The surface this antibody Fv covers on its target, a MoaD/ThiS family protein from Flexistipes, spans strands with exposed aromatic and aliphatic side chains, neighbouring helices and loops, and a glycine-rich tail. Every structure and binding outcome here comes from a model, not a measurement.

Target: MIKVKIYGILRGYTGAAGLDLKNGITAAEIKSRLFGDKLDHSYIKVLLNGEHVDDKTVLADTSVSLFYIGGGGYPGG

Starting binder: VH: QVQLKESGPGLVAPSQSLSITCTVSGLSLTNSAVNWVRQPPGKGLEWLGMITDGGKTNYNSTLKSRLSISKDNSKSQIFLKMNSLQTIDDARYYCVRIDANSPLSKYWGQGTLVTVSA VL: QAVVTQESALTTSPGETVTLTCRSSTGAVADRYQVNWVQEKPDHLFTGLIGATDVRQPGVPARFSGSLIGDKAALTITGAQTEDEAIYFCALESIRHTVFGGGTKLTVL

Co-folded model of the target and the binder:
């Protein structure tokens, strides 16, 4: 299982500070499943063992933390 | 050891443009987001905008028409450009780095004072 | 645009617990924002304390904690020390904008 810890403003979108997901999904898939089109995913950082992982990273049997780093207006206008 | 240093003109004539450079040492900008914040003399803090590690920008909506934030990853520099300065823009300007490996951690530069005067 | 309100000044003593608050004019903080807390000391020395509402930045003493209390954000210093005398700003971060509070001057006698 992938344990997902959710921080800050992201908790308002998931309704929870943590949840579990199945192995074998990417960081991009985590963002898509949890946030859909409600947030621009480029402002969401996924950390594995305190280190940022890119969207293509496949995750299994681990814990990740999700943070929102942006503020201000809608990106792209 | 990560350090941020803002470098700006000090004095700017009214209606002219401001350019400030934030130089980051000790880390690559490819994994850093940077905010710009200012503090007018004797007043509180005002967020100006930010640039993500991927180069996306967000701006304070009241200032957006006058602001531009960009970066050069190869030089570890972030740039703030502001047009049409007036005396209300007098402030100490700060860059604030968000660490990509700890995006909760914000590291502030020393700030650079900008005075708008003839 | 939101107005972010903090106490203008608070006084405490060494060893006491003090709580600083941060309120948004647009409604409950929890629903719309994540919160940063920043300390300012002379000469323009800014140090980040709390990010993502309740997470202490590395190297920040354990006596500092962030939380939500009712509709407000709070910074609590448990067992204040004389070196905690400073100005404390909250920043409310939404998906659209960041707004700073006016700052709280904390005096430790």
């Amino acid at each position: 299982m992938i344990k997902v810890k959710i921080y800050g403003i992201l908790r308002g979108y998931t309704g929870a500070a943590g949840l579990d997901l199945k192995n074998g999904i990417t960081a991009a898939e985590i963002k898509s499943r949890l946030f859909g089109d409600k947030l621009d995913h480029s402002y969401i950082k996924v950390l594995l063992n305190g280190e940022h992982v890119d969207d293509k990273t496949v995750l299994a049997d681990t814990s990740v933390s999700l943070f929102y780093i942006g503020g201000g207006g809608y990106p792209g206008g | 050891q990560v350090q941020l240093k803002e470098s700006g003109p000090g004095l700017v004539a009214p209606s002219q443009s401001l350019s400030i450079t934030c130089t980051v040492s000790g880390l690559s900008l490819t994994n850093s987001a940077v905010n710009w914040v200012r503090q007018p003399p004797g007043k509180g803090l005002e967020w100006l905008g930010m640039i993500t590690d991927g180069g996306k920008t967000n701006y304070n909506s009241t200032l957006k028409s006058r602001l531009s934030i960009s970066k050069d990853n190869s030089k570890s520099q972030i740039f703030l450009k502001m047009n049409s300065l007036q005396t209300i823009d007098d402030a100490r300007y700060y860059c604030v780095r968000i660490d990509a490996n700890s995006p909760l951690s914000k590291y502030w530069g020393q700030g650079t004072l900008v005075t708008v005067s003839a | 645009q939101a107005v972010v309100t903090q106490e203008s000044a608070l006084t405490t003593s060494p060893g006491e617990t003090v709580t600083l608050t941060c309120r948004s004019s647009t409604g409950a903080v929890a629903d719309r924002y994540q919160v940063n807390w920043v300390q300012e000391k002379p000469d323009h020395l800014f140090t980040g304390l709390i990010g993502a509402t309740d997470v202490r930045q590395p190297g920040v003493p354990a006596r500092f904690s962030g939380s939500l209390i009712g509709d407000k954000a709070a910074l609590t210093i448990t067992g204040a020390q004389t070196e905690d005398e400073a100005i404390y700003f909250c920043a409310l971060e939404s998906i659209r904008h960041t707004v700073f509070g006016g700052g709280t001057k904390l005096t430790v006698l």

Numbering is sequential along each chain. Binder residues are marked heavy or light, and all others belong to the target. At the start, heavy CDR3 lies against L47, F67 and I69, while salt bridges join heavy D53 to K45, heavy K56 to D40, and light D54 to R11.

## Round 1: heavy 52

Is the heavy T52S variant better, worse, or the same as the starting design for binding the target? Better, by prediction, and it becomes the running best.

The threonine rests against Y43, while serine, a methyl group smaller, hardly reaches it. The binder shifts: heavy N58 leaves Y43, heavy N35 and heavy I98 meet Y74, and heavy K106 meets G77. The gain may come from this resettling against the tail.

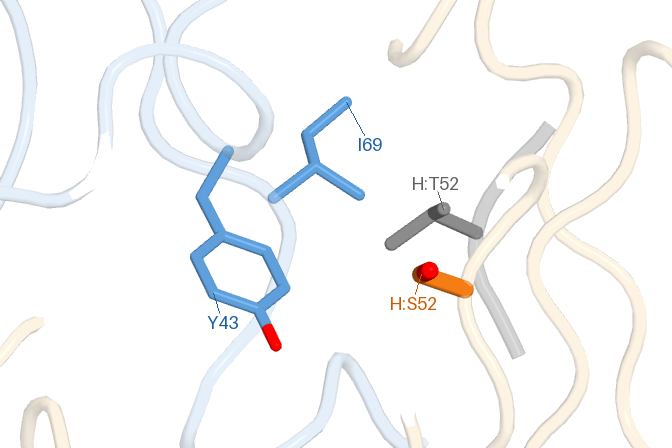
Heavy T52S near target Y43 and I69, with the old side chain gray, the new one orange and target residues blue. In every panel, a dashed line is a polar contact in that particular model; the discussion ignores those that don't recur across predictions.

## Round 2: light 54 and 94

With light D54G and light S94L, does the binder hold more tightly or more loosely than the running best? Far more loosely, the model predicts, so both are dropped.

Glycine cannot keep the salt bridge to R11. The serine's backbone hydrogen bond to G72 also goes, leucine only grazes I9, G71 and G72, and the binder shifts. Either replacement could be responsible.

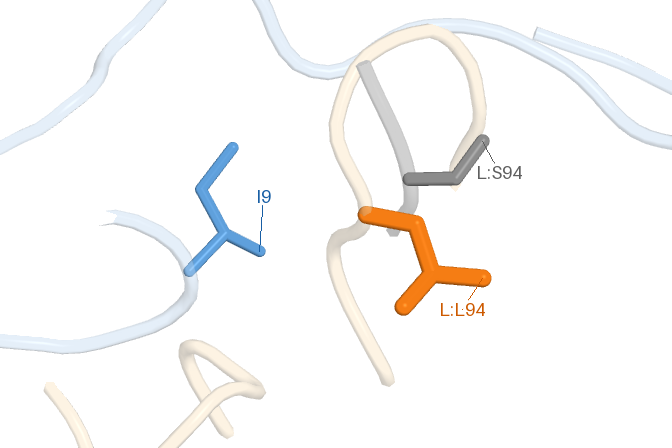
Light S94L beside target I9.

## Round 3: heavy 35, light 54 and 94

Would adopting heavy N35V, light D54N and light S94Y improve our hit? No, it is a large predicted setback, and none is kept.

Asparagine has aspartate's shape without its charge, and the bridge to R11 disappears. Valine loses the contact with Y74, and tyrosine trades the backbone bond to G72 for glancing contacts. The binder shifts again, and these losses cannot be weighed separately.

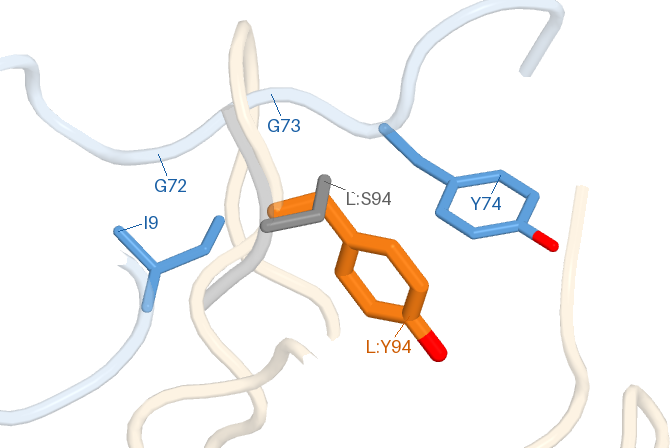
Light S94Y with target I9, G72, G73 and Y74.

## Round 4: light 54

Following light D54G alone, how does the binder compare with the running best? It is predicted to bind worse, so the aspartate stays.

The R11 bridge is lost, and the shifted heavy chain gives up contacts with Y74 and G77. This suggests that the charge pair helps position the binder. The drop is smaller than in round 2, so light S94L probably adds harm there.

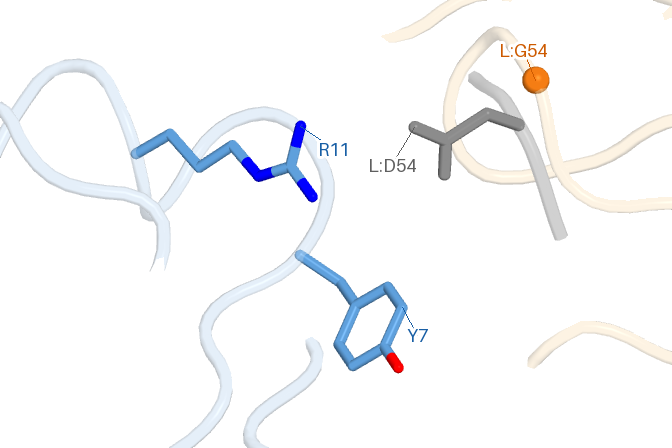
Light D54G with target Y7 and R11.

## Round 5: heavy 58, light 31

Is the variant with heavy N58T and light D31G better, worse, or the same? Better in the model, and both replacements carry forward.

The asparagine hydrogen bonds to the backbone of G71, and threonine bonds to that of G72 instead. Glycines leave their backbone accessible, which suits short polar partners. Light 31 only brushes G12 before and after, so the contacts do not clearly explain the gain.

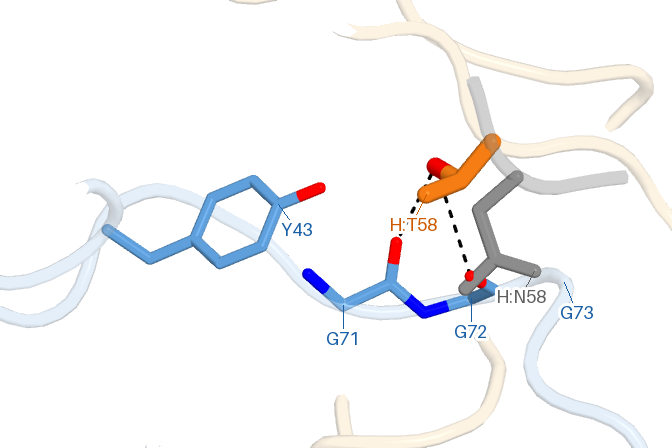
Heavy N58T with target Y43, G71, G72 and G73.

## Round 6: heavy 103 and 104, light 29

Do heavy P103I, heavy L104G and light V29G tighten or loosen binding? They are predicted to tighten it, giving a new running best.

Where proline now leans on F67 alone, isoleucine reaches Y7, L47 and F67, a hydrophobic patch suited to its branched side chain. The neighbouring glycine surrenders leucine's hold on F67 and I69 but may let the loop settle. Light 29 has no stable target contact either way. Elsewhere, heavy A33 meets I69 and light R32 meets Y13. Credit belongs to the set.

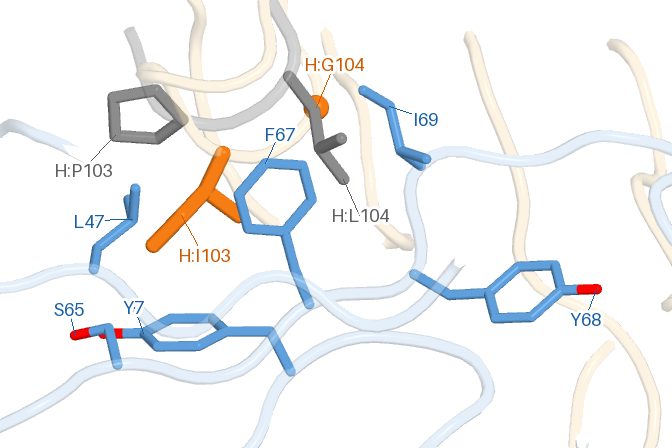
Heavy P103I and heavy L104G with target Y7, L47, F67 and I69.

## Round 7: heavy 58

Would going back to asparagine, with heavy T58N, improve our hit? No, the prediction is a lateral change, and threonine stays.

Asparagine keeps the bond to the G72 backbone, adds one to Y43 and touches G73. An extra hydrogen bond may only repay the cost of displacing water. The tie hints that light D31G matters in round 5, although the background has since changed.

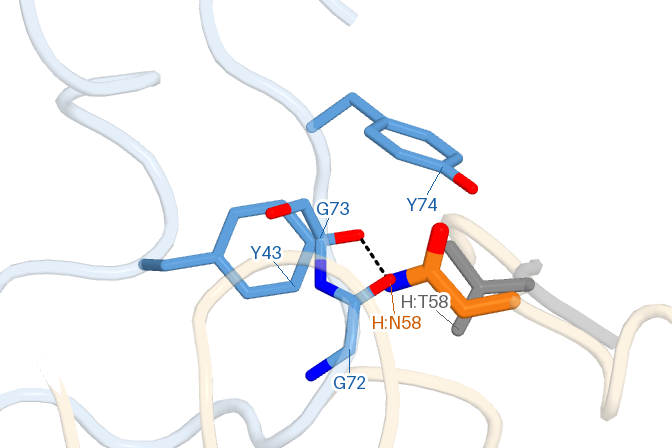
Heavy T58N with target Y43, G72, G73 and Y74.

## Round 8: light 34

Following light Q34N, how does the binder compare? It is expected to bind comparably, and glutamine is retained.

The shorter amide still hydrogen bonds to the backbones of I9 and Y68, though it loses G8, and light R32 leaves Y13. Those preserved bonds may matter more than side-chain length.

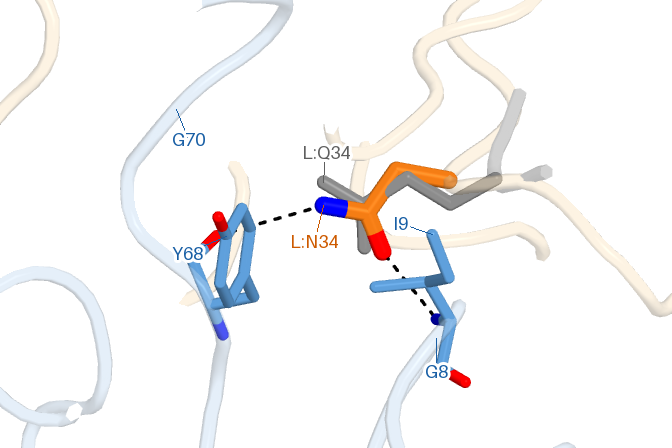
Light Q34N with target G8, I9, Y68 and G70.

## Round 9: heavy 98 and 100, light 32

Are we better off, worse off, or the same with heavy I98V, heavy A100F and light R32G? Better off, by prediction, and all three join the running best.

Alanine only skims K45, H52, F67 and I69, whereas phenylalanine lies firmly against them. Valine draws back from I69, glycine gives up arginine's contact with Y13, and heavy M50 gains I69 and G71. A ring filling spare space is a plausible explanation, but it is not tested alone.

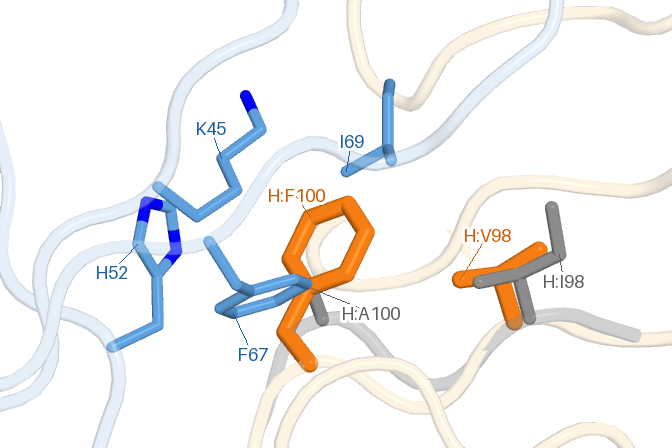
Heavy A100F and heavy I98V with target K45, H52, F67 and I69.

## Round 10: light 31, 54 and 94

Does a variant with light G31F, light D54K and light S94L bind more tightly or more loosely? Far more loosely in the prediction, and it is set aside.

The model cannot place this binder reliably, so its contacts are unknown. Lysine puts a positive charge where aspartate pairs with R11, making repulsion a reasonable suspect, though the two bulkier side chains may contribute.

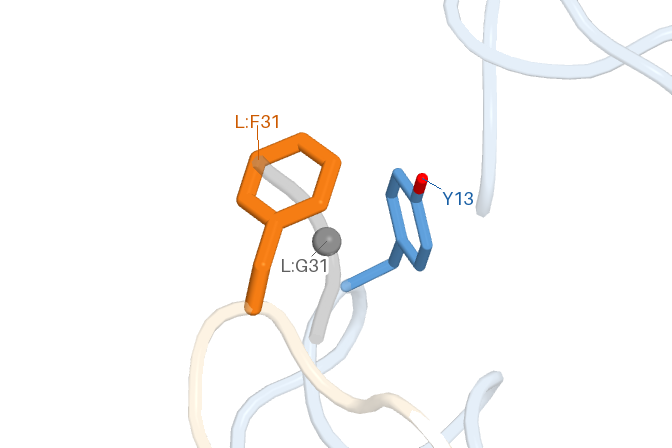
Light G31F near target Y13, with the variant laid onto the earlier design's pose.

## Round 11: light 93 and 94

Would taking light E93D and light S94R improve our hit? No, the computed result is a sideways step, and neither is kept.

Aspartate settles against G70, which glutamate only grazes, while arginine stays as marginal as serine now is. Light I95 gains I9 and Y68 but loses its backbone bond to G73. A large side chain at light 94 thus seems tolerable, at least in this company.

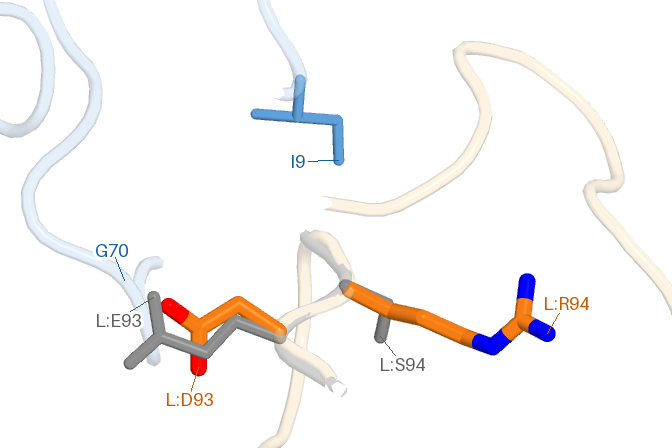
Light S94R and light E93D with target I9 and G70.

## Round 12: light 95 and 96

Following light I95V and light R96V, how does binding compare? It is modelled as about equal, so the running best stands.

Light V95 preserves isoleucine's contact with L39 and backbone bond to G73, and adds Y74. Light 96 remains at the fringe. The smaller branched side chain apparently does the same job.

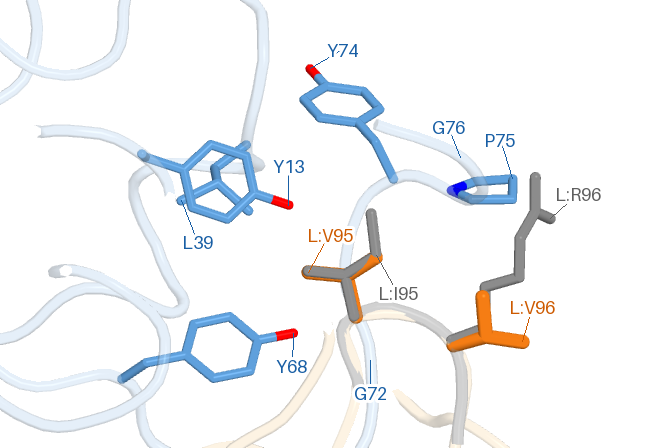
Light I95V and light R96V with target L39, Y68, G72 and Y74.

## Round 13: heavy 58 and 104, light 54

Is the combination of heavy T58Y, heavy G104L and light D54N better, worse, or the same? Far worse, says the model, and it is discarded.

No dependable arrangement of the complex emerges. Removing the charge opposite R11 fits the earlier losses, but tyrosine might also crowd the tail where threonine bonds to G71, and leucine may no longer fit beside F67.

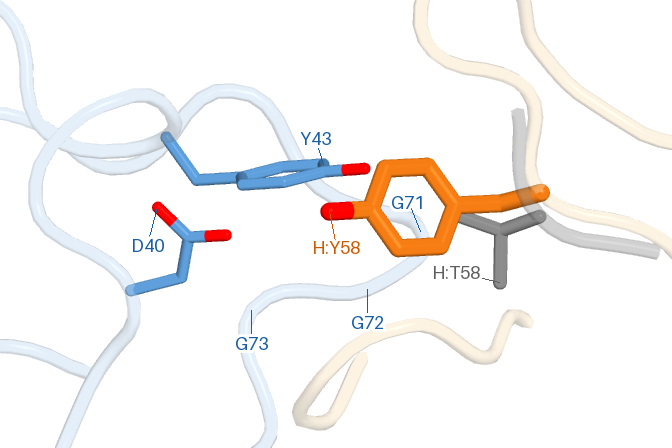
Heavy T58Y near target D40, Y43, G71 and G72, with the variant laid onto the earlier design's pose.

## Round 14: heavy 101

Does heavy N101W bind more tightly or more loosely than the running best? Neither; predicted binding is about the same, and asparagine stays.

Tryptophan exchanges a hydrogen bond to the H52 backbone for close contact with that residue, and heavy N31 loses its own bond to H52. New contacts elsewhere with Y43, Y68 and I69 may balance these losses.

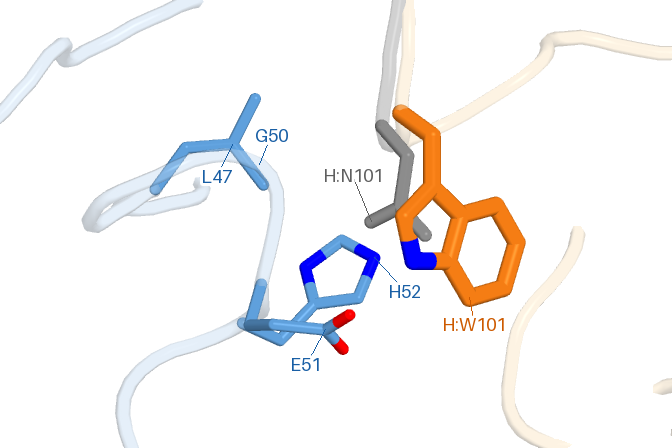
Heavy N101W with target L47, G50, E51 and H52.

## Round 15: heavy 56, light 93 and 96

Would switching to heavy K56Q, light E93M and light R96V improve our hit? No, the predicted setback is large, and none carries forward.

Glutamine still touches Y43 but loses lysine's salt bridge to D40 and hydrogen bond to S42. Methionine presses against Y68, G70 and G71, while light Q34 loses its close fit with Y68. Valine remains peripheral and is tolerated in round 12, so suspicion falls on the lost charge, the methionine, or both.

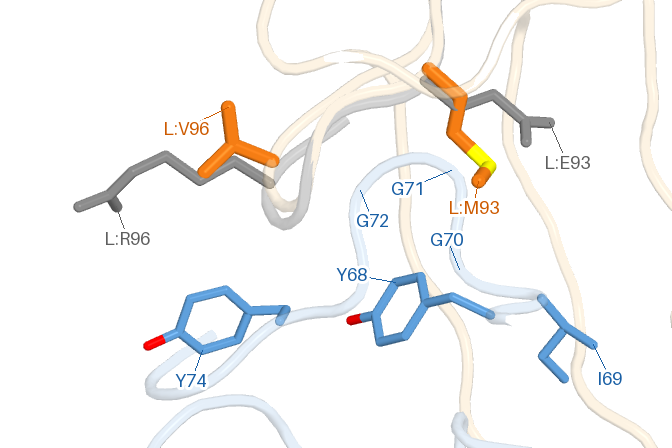
Light E93M and light R96V with target Y68, G70, G71 and G72.

## What does this target want?

The best design overall comes from round 9 and is predicted to bind far better than the start. Its heavy chain carries T52S, N58T, I98V, A100F, P103I and L104G, and its light chain V29G, D31G and R32G.

Final binder: VH: QVQLKESGPGLVAPSQSLSITCTVSGLSLTNSAVNWVRQPPGKGLEWLGMISDGGKTTYNSTLKSRLSISKDNSKSQIFLKMNSLQTIDDARYYCVRVDFNSIGSKYWGQGTLVTVSA VL: QAVVTQESALTTSPGETVTLTCRSSTGAGAGGYQVNWVQEKPDHLFTGLIGATDVRQPGVPARFSGSLIGDKAALTITGAQTEDEAIYFCALESIRHTVFGGGTKLTVL

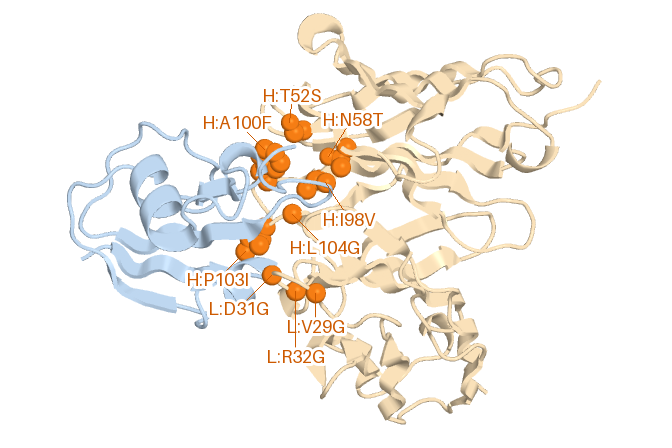
The whole final complex, with the target pale blue, the binder pale orange and side chains that differ from the start as orange spheres.

The predictions favor hydrophobic cover for the strands: an aromatic ring at heavy 100 against K45, H52, F67 and I69, and a branched side chain at heavy 103 against Y7 and F67, though each arrives with other replacements. Heavy M50 covers Y43 and the start of the tail, and either isoleucine or valine at light 95 serves L39.

Around that centre they favor complementary charges: light D54 for R11, the best supported, along with heavy K56 for D40 and the unvaried heavy D53 for K45. They also favor serine over threonine at heavy 52, and polar partners for exposed backbone, with an amide at light 34 and threonine or asparagine at heavy 58.

They argue against removing or reversing the charge at light 54 and, less certainly, against neutralizing heavy 56 or placing methionine at light 93 or leucine at light 94.